# Designing an antibody Fv against a Porphyromonas MmcQ-like protein

The target was an MmcQ-like protein from Porphyromonas, possibly one domain of it. The site combined strands rich in basic residues with loops bearing aromatic, polar and charged side chains.

Target: MTDIIQVREFCLSLPEATESFPFDDQTLVFKVMGKIFAIIPLDEEKESVALKSTEEVARKIRERYDSNVIPAPHLNKKYWSRIRLQREIPSALVEQLIKHSYCCVVKKLPKYLIKEYPQLLSVDDEAFDF

Starting Fv: VH: EVQLVQSGAEVKKPGASVKVSCKASGYTFTDYFQYWVRQAPGQGLEWIGEIIEGIDEINFNEKFKSRATLTVDTSTSTAYLELSSLRSEDTAVYYCARLFSDTYWGQGTLVTVSS VL: DIQMTQSPSSLSASVGDRVTITCKASQNVEKYLAWFQQKPGKAPKGLIRSAKTLESGVPSRFSGSGSGTDFTLTISSLQPEDFATYYCQQLYDSELTFGQGTKVEIK

Computed backbone of the complex, before any changes:
């Protein structure tokens, strides 16, 4: 994924994903069952996406890609990273990080929602090769 | 019309707790951060914390983290700040606000802590 | 946390004057800076978000500039209703912080 249009399309391809502009008209937000898993700021010169991860994944991707992956603004910097979309970060890794963020959010949903929407568990949260 | 209406003034003794309510109307409550600020007499603004249901995050000014509780009731679109172990320096006007996009503020709630 | 320092702490000005207030962050806050106006006995009012974006209904004589660590609020032609205290706030960190305020008084 090399631009925010591709990121948006992939986010929306995930089960029950929705998009909206809850904060302002320049901040595109993706939710699953009312919980945010991705944020795209539309008013930035360098395109990026903010994603949730485990603390371990956040630490490792920031070490490996220290100019492209930094703590997200405003949000809990332990779990939320901003990923700059540039050629040195692999497109397959960005896709994997989006799926990971979605899965991190789904894990914390009430169990009755998982029972009603079992497709929420169909997204693979593959281990990262650092 | 966006409105934030806060509960009335409170007088408390040191060591007590206070719970301030902030009822929101005119917007989708769960889409915005609920934000709390206080202002002691003659002093500047001091951020207390914020909560948003859509992220499951509560962020605090470290100064208040051990004594403050932020909650929301989405069925009534009401945010609550509870501050425990009150001291005289907690005497202030407490404001709720809706953060991001255009900002909206409650009218303020005076909390007076005196022995 | 991120320290926000405003300059000056107070100023005196006349109606029609150009007023400039600065806000300096102890570290890079990018564009995540807001400006607020507060009159005595009133709740604060939002003026500027994201360093430069005017909130709805704010007169065009207000403008914001800067990014990173150095920010400026400018009132191009001061009006009688603009005598107030102005605050900046960074929203880059999860622990938000205000500047100490700048009081704009009648000369």
């Amino acid at each position: 994924m090399t631009d925010i249009i591709q990121v948006r399309e992939f986010c929306l391809s995930l089960p029950e994903a929705t998009e909206s502009f809850p904060f302002d008209d320049q901040t595109l937000v993706f939710k699953v069952m009312g919980k945010i898993f991705a944020i795209i700021p539309l008013d930035e010169e360098k395109e990026s996406v903010a994603l949730k991860s485990t603390e371990e994944v956040a630490r490792k991707i920031r070490e490996r890609y220290d100019s492209n992956v930094i703590p997200a603004p405003h949000l809990n910097k332990k779990y939320w990273s901003r990923i700059r979309l540039q050629r040195e970060i692999p497109s397959a890794l960005v896709e994997q990080l989006i799926k990971h963020s979605y899965c991190c959010v789904v894990k914390k949903l009430p169990k009755y929602l998982i029972k009603e929407y079992p497709q929420l568990l169909s997204v693979d949260d593959e281990a990262f090769d650092f | 019309e966006v409105q934030l209406v806060q509960s009335g003034a409170e007088v408390k003794k040191p060591g007590a707790s206070v719970k301030v309510s902030c009822k929101a109307s005119g917007y989708t409550f769960t889409d915005y951060f609920q934000y709390w600020v206080r202002q002691a007499p003659g002093q500047g603004l001091e951020w207390i914390g914020e909560i948003i249901e859509g992220i499951d995050e509560i962020n605090f000014n470290e100064k208040f983290k051990s004594r403050a509780t932020l909650t929301v009731d989405t069925s009534t679109s009401t945010a609550y700040l509870e501050l425990s172990s009150l001291r005289s320096e907690d005497t202030a006007v407490y404001y709720c606000a809706r953060l991001f996009s255009d900002t909206y503020w409650g009218q303020g709630t005076l909390v007076t802590v005196s022995s | 946390d991120i320290q926000m320092t405003q300059s000056p702490s107070s100023l005196s000005a006349s109606v029609g004057d150009r007023v400039t207030i600065t806000c300096k962050a102890s570290q890079n806050v990018e564009k995540y800076l807001a400006w607020f106006q507060q009159k005595p006995g009133k709740a604060p009012k939002g003026l500027i978000r994201s360093a430069k974006t005017l909130e709805s209904g704010v007169p065009s004589r207000f403008s914001g500039s800067g990014s990173g660590t150095d920010f400026t609020l400018t009132i191009s032609s001061l009006q009688p209703e603009d005598f107030a205290t102005y605050y900046c706030q960074q929203l880059y960190d999860s622990e938000l912080t205000f500047g100490q305020g700048t009081k704009v008084e009648i000369k």

The loops included Pro22 to Asp24 and Pro73 to Lys77, and the strands contributed Lys31, Lys35, Ile36 and Trp80. Binder residues are marked HC (heavy chain) or LC (light chain) and numbered sequentially along each chain; unmarked residues are the target's. Every structure and binding outcome here was computed, not measured. Each step mutated the incumbent, the best design so far, and was compared with it.

Step 1. HC F100Q replaced a CDR-H3 ring that packed against Phe23 and His74. Predicted affinity was lower. The glutamine reached only Phe23, and HC Phe33 lost its own contact with that residue, suggesting a loosened aromatic cluster.

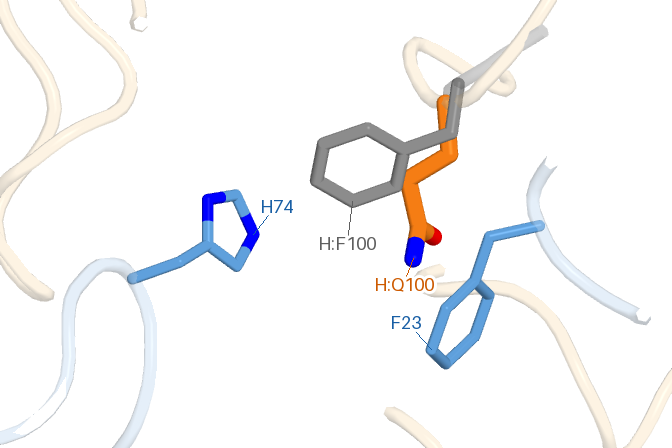
HC F100Q beside Phe23 and His74, with the old side chain gray, the new one orange and target residues blue. These views use one predicted model apiece and draw its polar contacts as dashes; the text counts only contacts that most of the models share.

Step 2. HC F100N put a shorter amide in place of the same ring. Predicted binding was essentially unchanged. Asparagine also touched only Phe23, and LC Leu91 lost its backbone hydrogen bond to His74. The ring thus seemed dispensable; glutamine may have differed because it also disturbed HC Phe33.

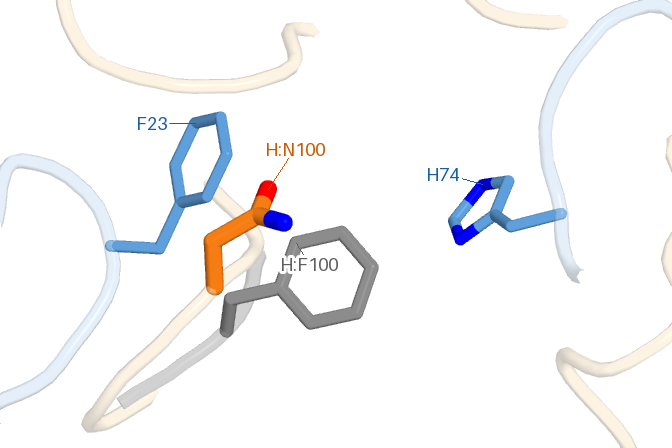
HC F100N with Phe23 and His74.

Step 3. HC D31Q + E57Y changed an aspartate that lay against Pro22 and paired with Lys31, and a glutamate that touched Asn76 and hydrogen-bonded to its backbone. The design was predicted to bind far worse. The Fv adopted a different pose, with HC Gln31 on Leu121 and HC Tyr57 on Lys111. Losing the salt bridge or adding a bulky ring could have displaced it.

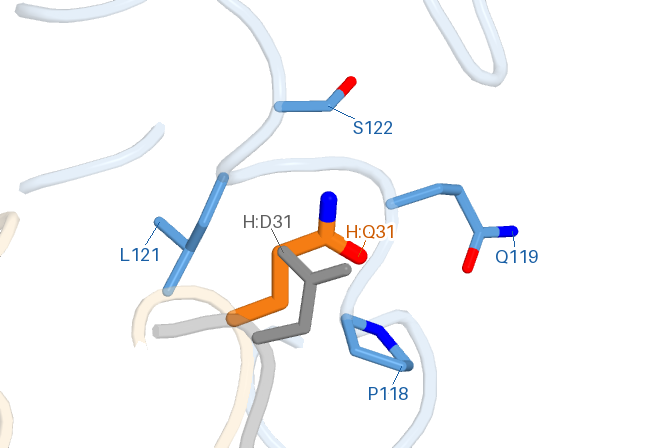
HC D31Q near Pro118, Gln119, Leu121 and Ser122, with the old binder laid onto the new pose.

Step 4. LC Y32F + Y92N altered tyrosines that both rested on Pro73. LC Tyr92 also touched Lys77 and used its backbone to bond with His74 and Lys77. Predicted affinity barely moved. LC Phe32 kept Pro73, while LC Asn92 gave up the packing but retained the backbone bonds. New salt bridges from HC Glu57 to Lys52 and Lys108 may have compensated.

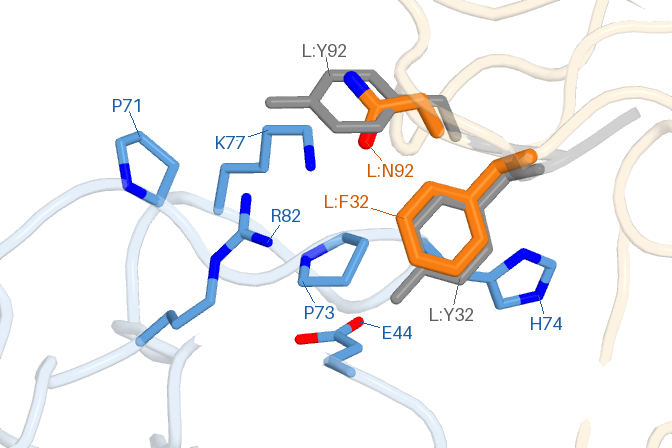
LC Y32F + Y92N among Glu44, Pro71, Pro73, His74, Lys77 and Arg82.

Step 5. HC I55A + LC L91S shortened an isoleucine lying against Ile36 and Leu75, and a leucine that contacted His74 by side chain and backbone. The pair was predicted to destabilize the complex severely. No reliable pose emerged, so the contacts could not show which mutation was responsible.

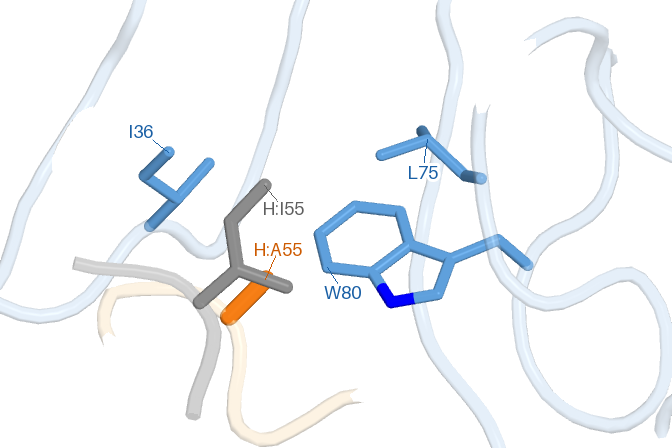
HC I55A with Ile36, Leu75 and Trp80.

Step 6. HC Y32F + LC L91V changed a tyrosine that only grazed Pro22 and Phe23, along with the leucine on His74. Predicted binding stayed about level. HC Phe32 settled against Phe23, while LC Val91 kept only the backbone bond to His74. A small packing gain may have offset a small loss.

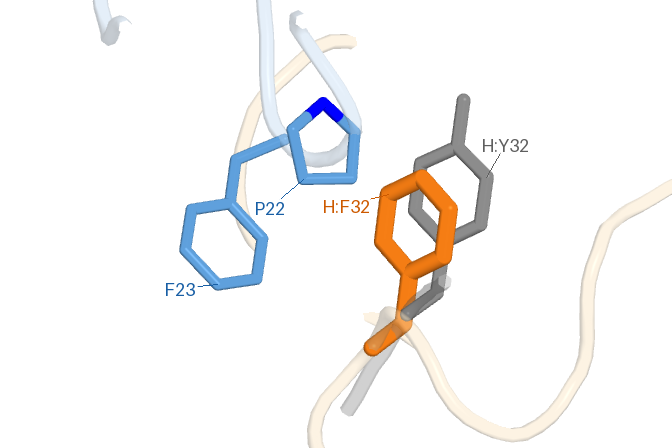
HC Y32F beside Pro22 and Phe23.

Step 7. HC I52D + LC Y92L replaced an isoleucine touching Phe23 and the tyrosine spanning Pro73, His74 and Lys77. This was expected to reduce affinity. HC Asp52 found no lasting partner, LC Leu92 let go of Lys77, and HC Asp56 traded Lys35 for Lys108. A charge probably suited the nonpolar spot poorly, though neither mutation was tested alone.

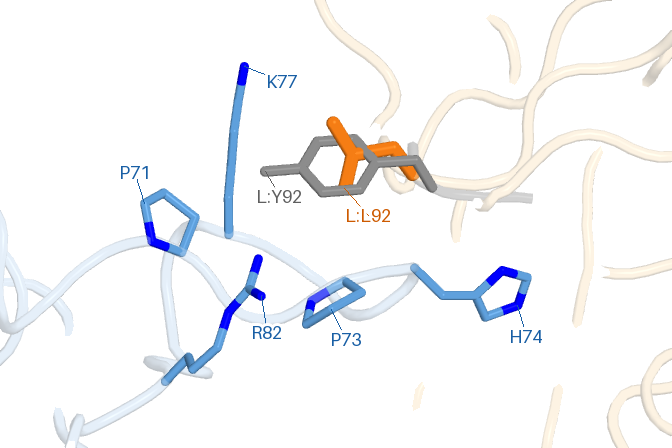
LC Y92L among Pro71, Pro73, His74, Lys77 and Arg82.

Step 8. HC Y32H + I55A changed the tyrosine skimming Pro22 and Phe23 and the isoleucine on Ile36 and Leu75. Predicted binding improved, and this became the incumbent. HC His32 hydrogen-bonded to the Pro22 backbone, HC Ala55 only brushed Lys52 and Leu75, and HC Glu57 gained a bond to Trp80. The new polar contacts may have outweighed the lost packing. Alanine's acceptability here cast suspicion on LC L91S, or that particular pairing, in step 5.

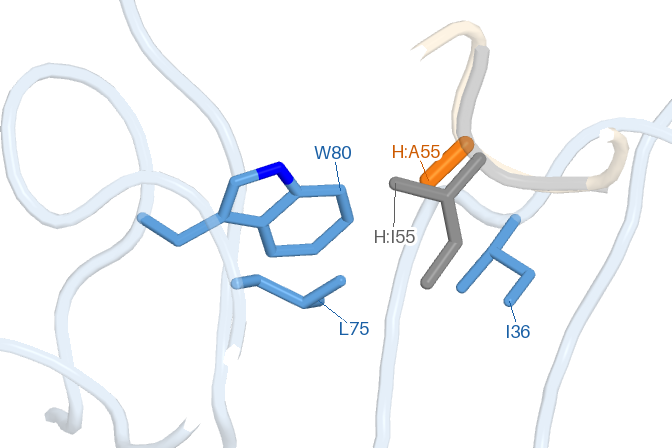
HC I55A with Ile36, Leu75 and Trp80.

Step 9. HC I52T + LC L91M replaced the isoleucine, now resting on Leu75, and the leucine against His74. The variant was predicted to bind worse. HC Thr52 made no persistent contact, and LC Met91 kept only its backbone bond. Valine had shed the same packing in step 6 without a net penalty, so the more polar residue at HC 52 was the likelier cause.

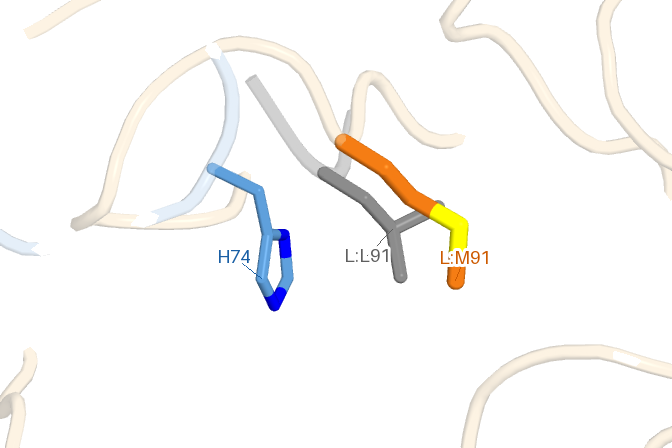
LC L91M beside His74.

Step 10. HC D31T + F33Y altered the aspartate at Pro22 and Lys31 and the ring between Phe23 and His74. Predicted affinity was much lower, and no dependable pose was found. As in step 3, the charge facing Lys31 was gone, but an added hydroxyl in the aromatic cluster could also have been responsible.

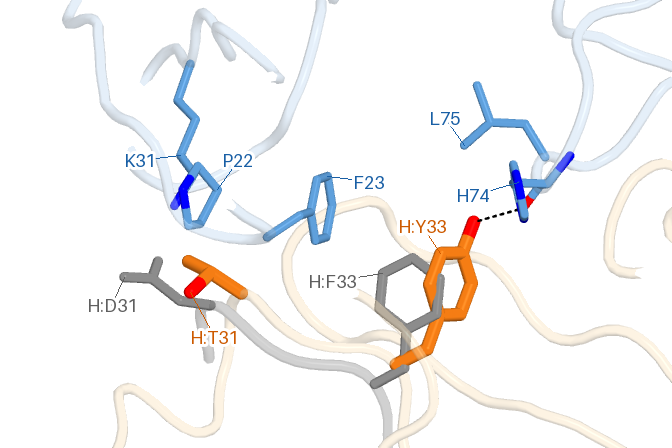
HC D31T + F33Y with Pro22, Phe23, Lys31, His74 and Leu75.

Step 11. HC S101L enlarged a serine that hydrogen-bonded to the Phe23 backbone. Predicted binding was sharply reduced. Leucine packed on Phe23 and Asp24 without those bonds, while HC Phe33, HC Glu50 and LC Leu91 all lost contacts with His74. Its bulk probably shifted the surfaces and disrupted the histidine's pocket.

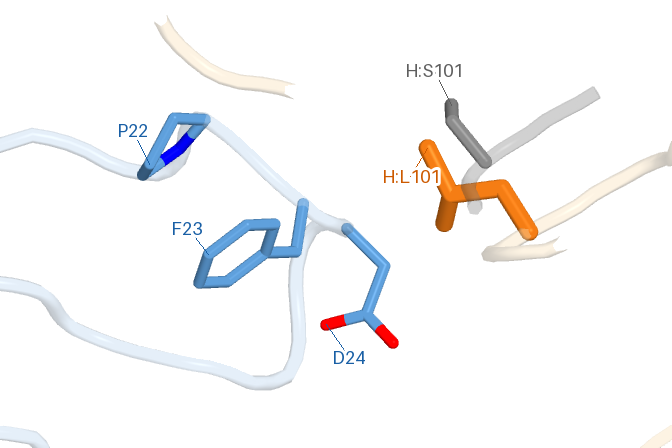
HC S101L beside Pro22, Phe23 and Asp24.

Step 12. HC A55V enlarged the alanine that lightly touched Lys52 and Leu75. Predicted affinity was about the same, so alanine stayed. Valine reached Ile36, Leu75 and Trp80, but filling this space apparently brought no net benefit.

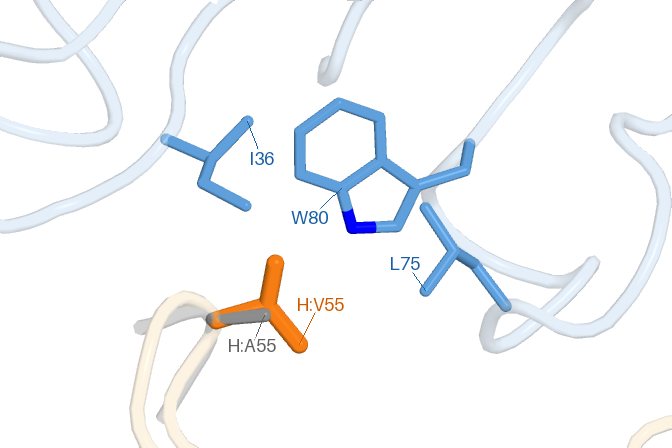
HC A55V with Ile36, Leu75 and Trp80.

Step 13. HC G54A + F100P changed a glycine bonded backbone to backbone with Ile36, and the phenylalanine, now touching just His74. The pair was predicted to stabilize the complex and was carried forward. HC Ala54 kept the bond and added packing on Ile36, and HC Pro100 lay against Phe23, although HC His32 lost its Pro22 bond. Both mutations restrict backbone motion and may have steadied their loops; their contributions were not separated.

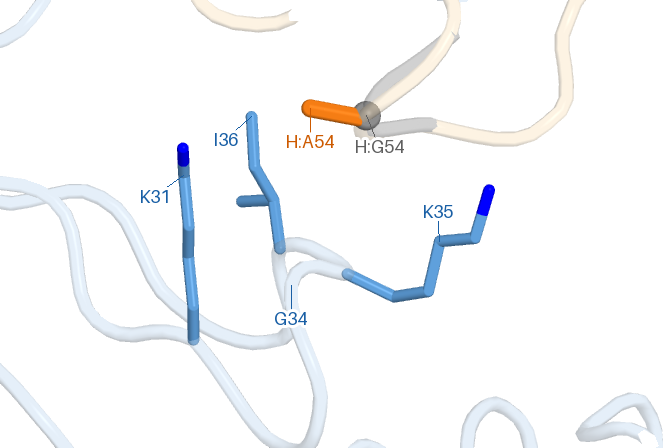
HC G54A among Lys31, Gly34, Lys35 and Ile36.

Step 14. HC E57I replaced a glutamate that touched Leu75 and Asn76 and hydrogen-bonded to Trp80 and the Asn76 backbone. It was expected to enhance affinity and became the incumbent. Isoleucine packed on all those residues and HC Ile52 regained Phe23, though LC Leu91 lost its bond to His74 and LC Tyr92 released Lys77. This largely nonpolar patch probably preferred a compact hydrocarbon to a carboxylate, which is costly to strip of water.

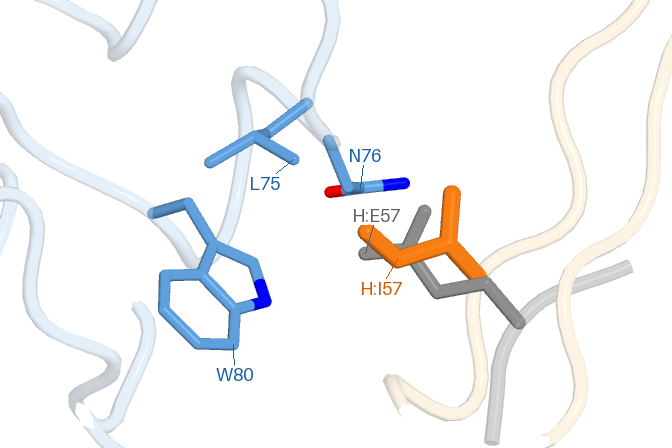
HC E57I with Leu75, Asn76 and Trp80.

Step 15. HC A54S + S101G changed the alanine on Ile36 and the serine bonded to the Phe23 backbone. Predicted binding was effectively unchanged. HC Ser54 preserved the Ile36 contacts, while HC Gly101 scarcely reached Phe23. LC Asp93 gained a salt bridge to Lys77 as LC Arg49 lost its bridge to Asp24. Small size at HC 101 seemed to matter more than the hydroxyl.

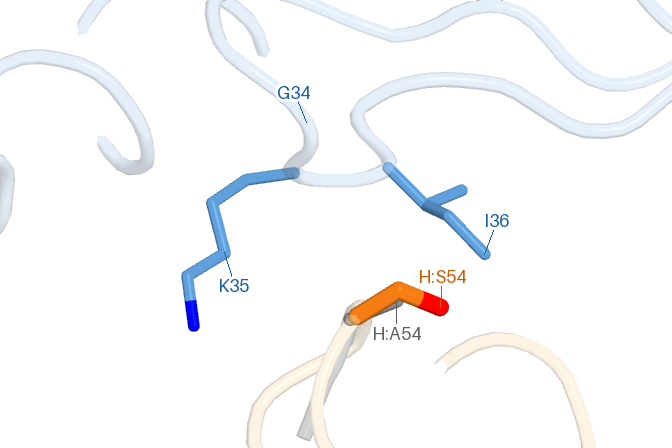
HC A54S with Gly34, Lys35 and Ile36.

Step 16. HC A54S alone replaced the alanine that packed and bonded with Ile36. The design was predicted to bind about equally well. Serine did the same job, suggesting that either small side chain fitted. New bonds from HC Asn59 to Leu75 and Asn76 brought no evident advantage.

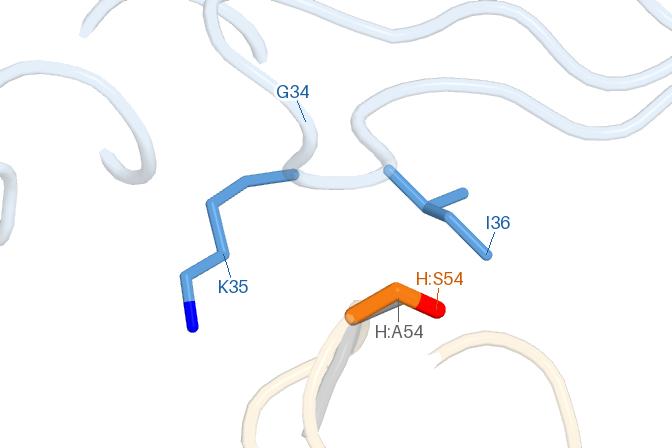
HC A54S beside Gly34, Lys35 and Ile36.

Step 17. HC I58T changed a residue in only glancing contact with Asn76. Predicted affinity held steady, and the incumbent remained. Threonine was equally peripheral, which probably explained the tolerance, although HC Asn59 gained a bond to Asn76.

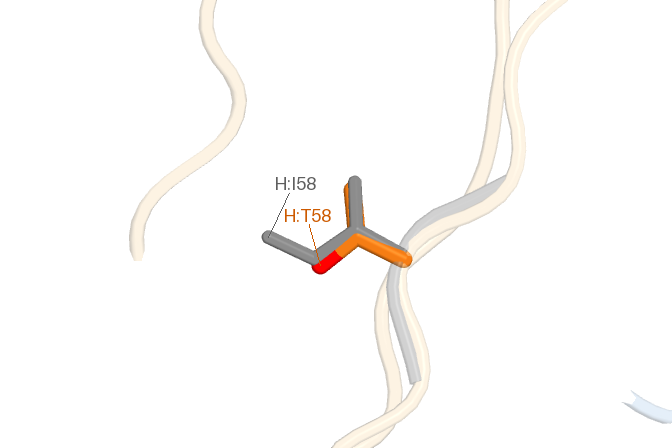
HC I58T, with no target residue close enough to be drawn.

The best design was that of step 14, carrying HC Y32H + G54A + I55A + E57I + F100P. It was predicted to bind far better than the start, and its confidently modelled interface again showed the bond from HC His32 to Pro22.

Final Fv: VH: EVQLVQSGAEVKKPGASVKVSCKASGYTFTDHFQYWVRQAPGQGLEWIGEIIEAADIINFNEKFKSRATLTVDTSTSTAYLELSSLRSEDTAVYYCARLPSDTYWGQGTLVTVSS VL: DIQMTQSPSSLSASVGDRVTITCKASQNVEKYLAWFQQKPGKAPKGLIRSAKTLESGVPSRFSGSGSGTDFTLTISSLQPEDFATYYCQQLYDSELTFGQGTKVEIK

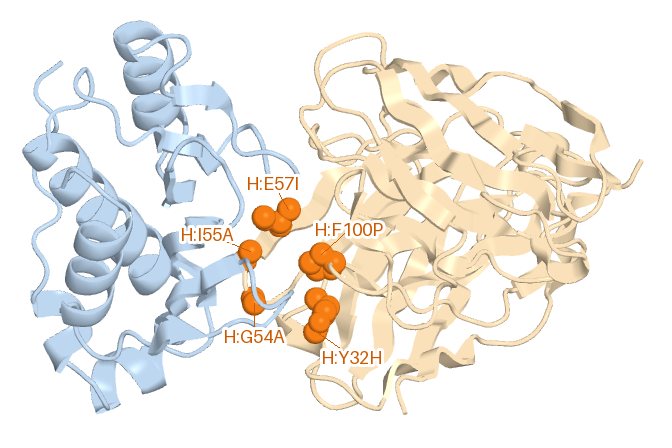
The final complex, with the target pale blue, the binder pale orange and the side chains that differ from the start as orange spheres.

The predictions favored an enclosed His74, surrounded by HC Phe33, LC Leu91 and LC Leu96 and hydrogen-bonded to HC Glu50 and the backbone of LC Tyr92. Around Phe23, they favored nonpolar HC Ile52 and a small residue at HC 101. HC 100 did not need an aromatic ring, and held proline in the best design.

The clearest single predicted gain came from isoleucine at HC 57, against Leu75, Asn76 and Trp80. Nearby, alanine or serine at HC 54 suited Ile36, and alanine sufficed at HC 55. Complementary charges ringed the modelled interface: HC Asp31 with Lys31, HC Glu53 and HC Asp56 with Lys35, LC Glu30 with Arg82, LC Lys31 with Asp43, and LC Arg49 with Asp24.

The predictions argued most directly against bulk at HC 101 and glutamine at HC 100. Less certainly, because these came only in pairs, they disfavored losing the charge at HC 31, polar residues at HC 52, tyrosine at HC 33 or HC 57, and serine at LC 91.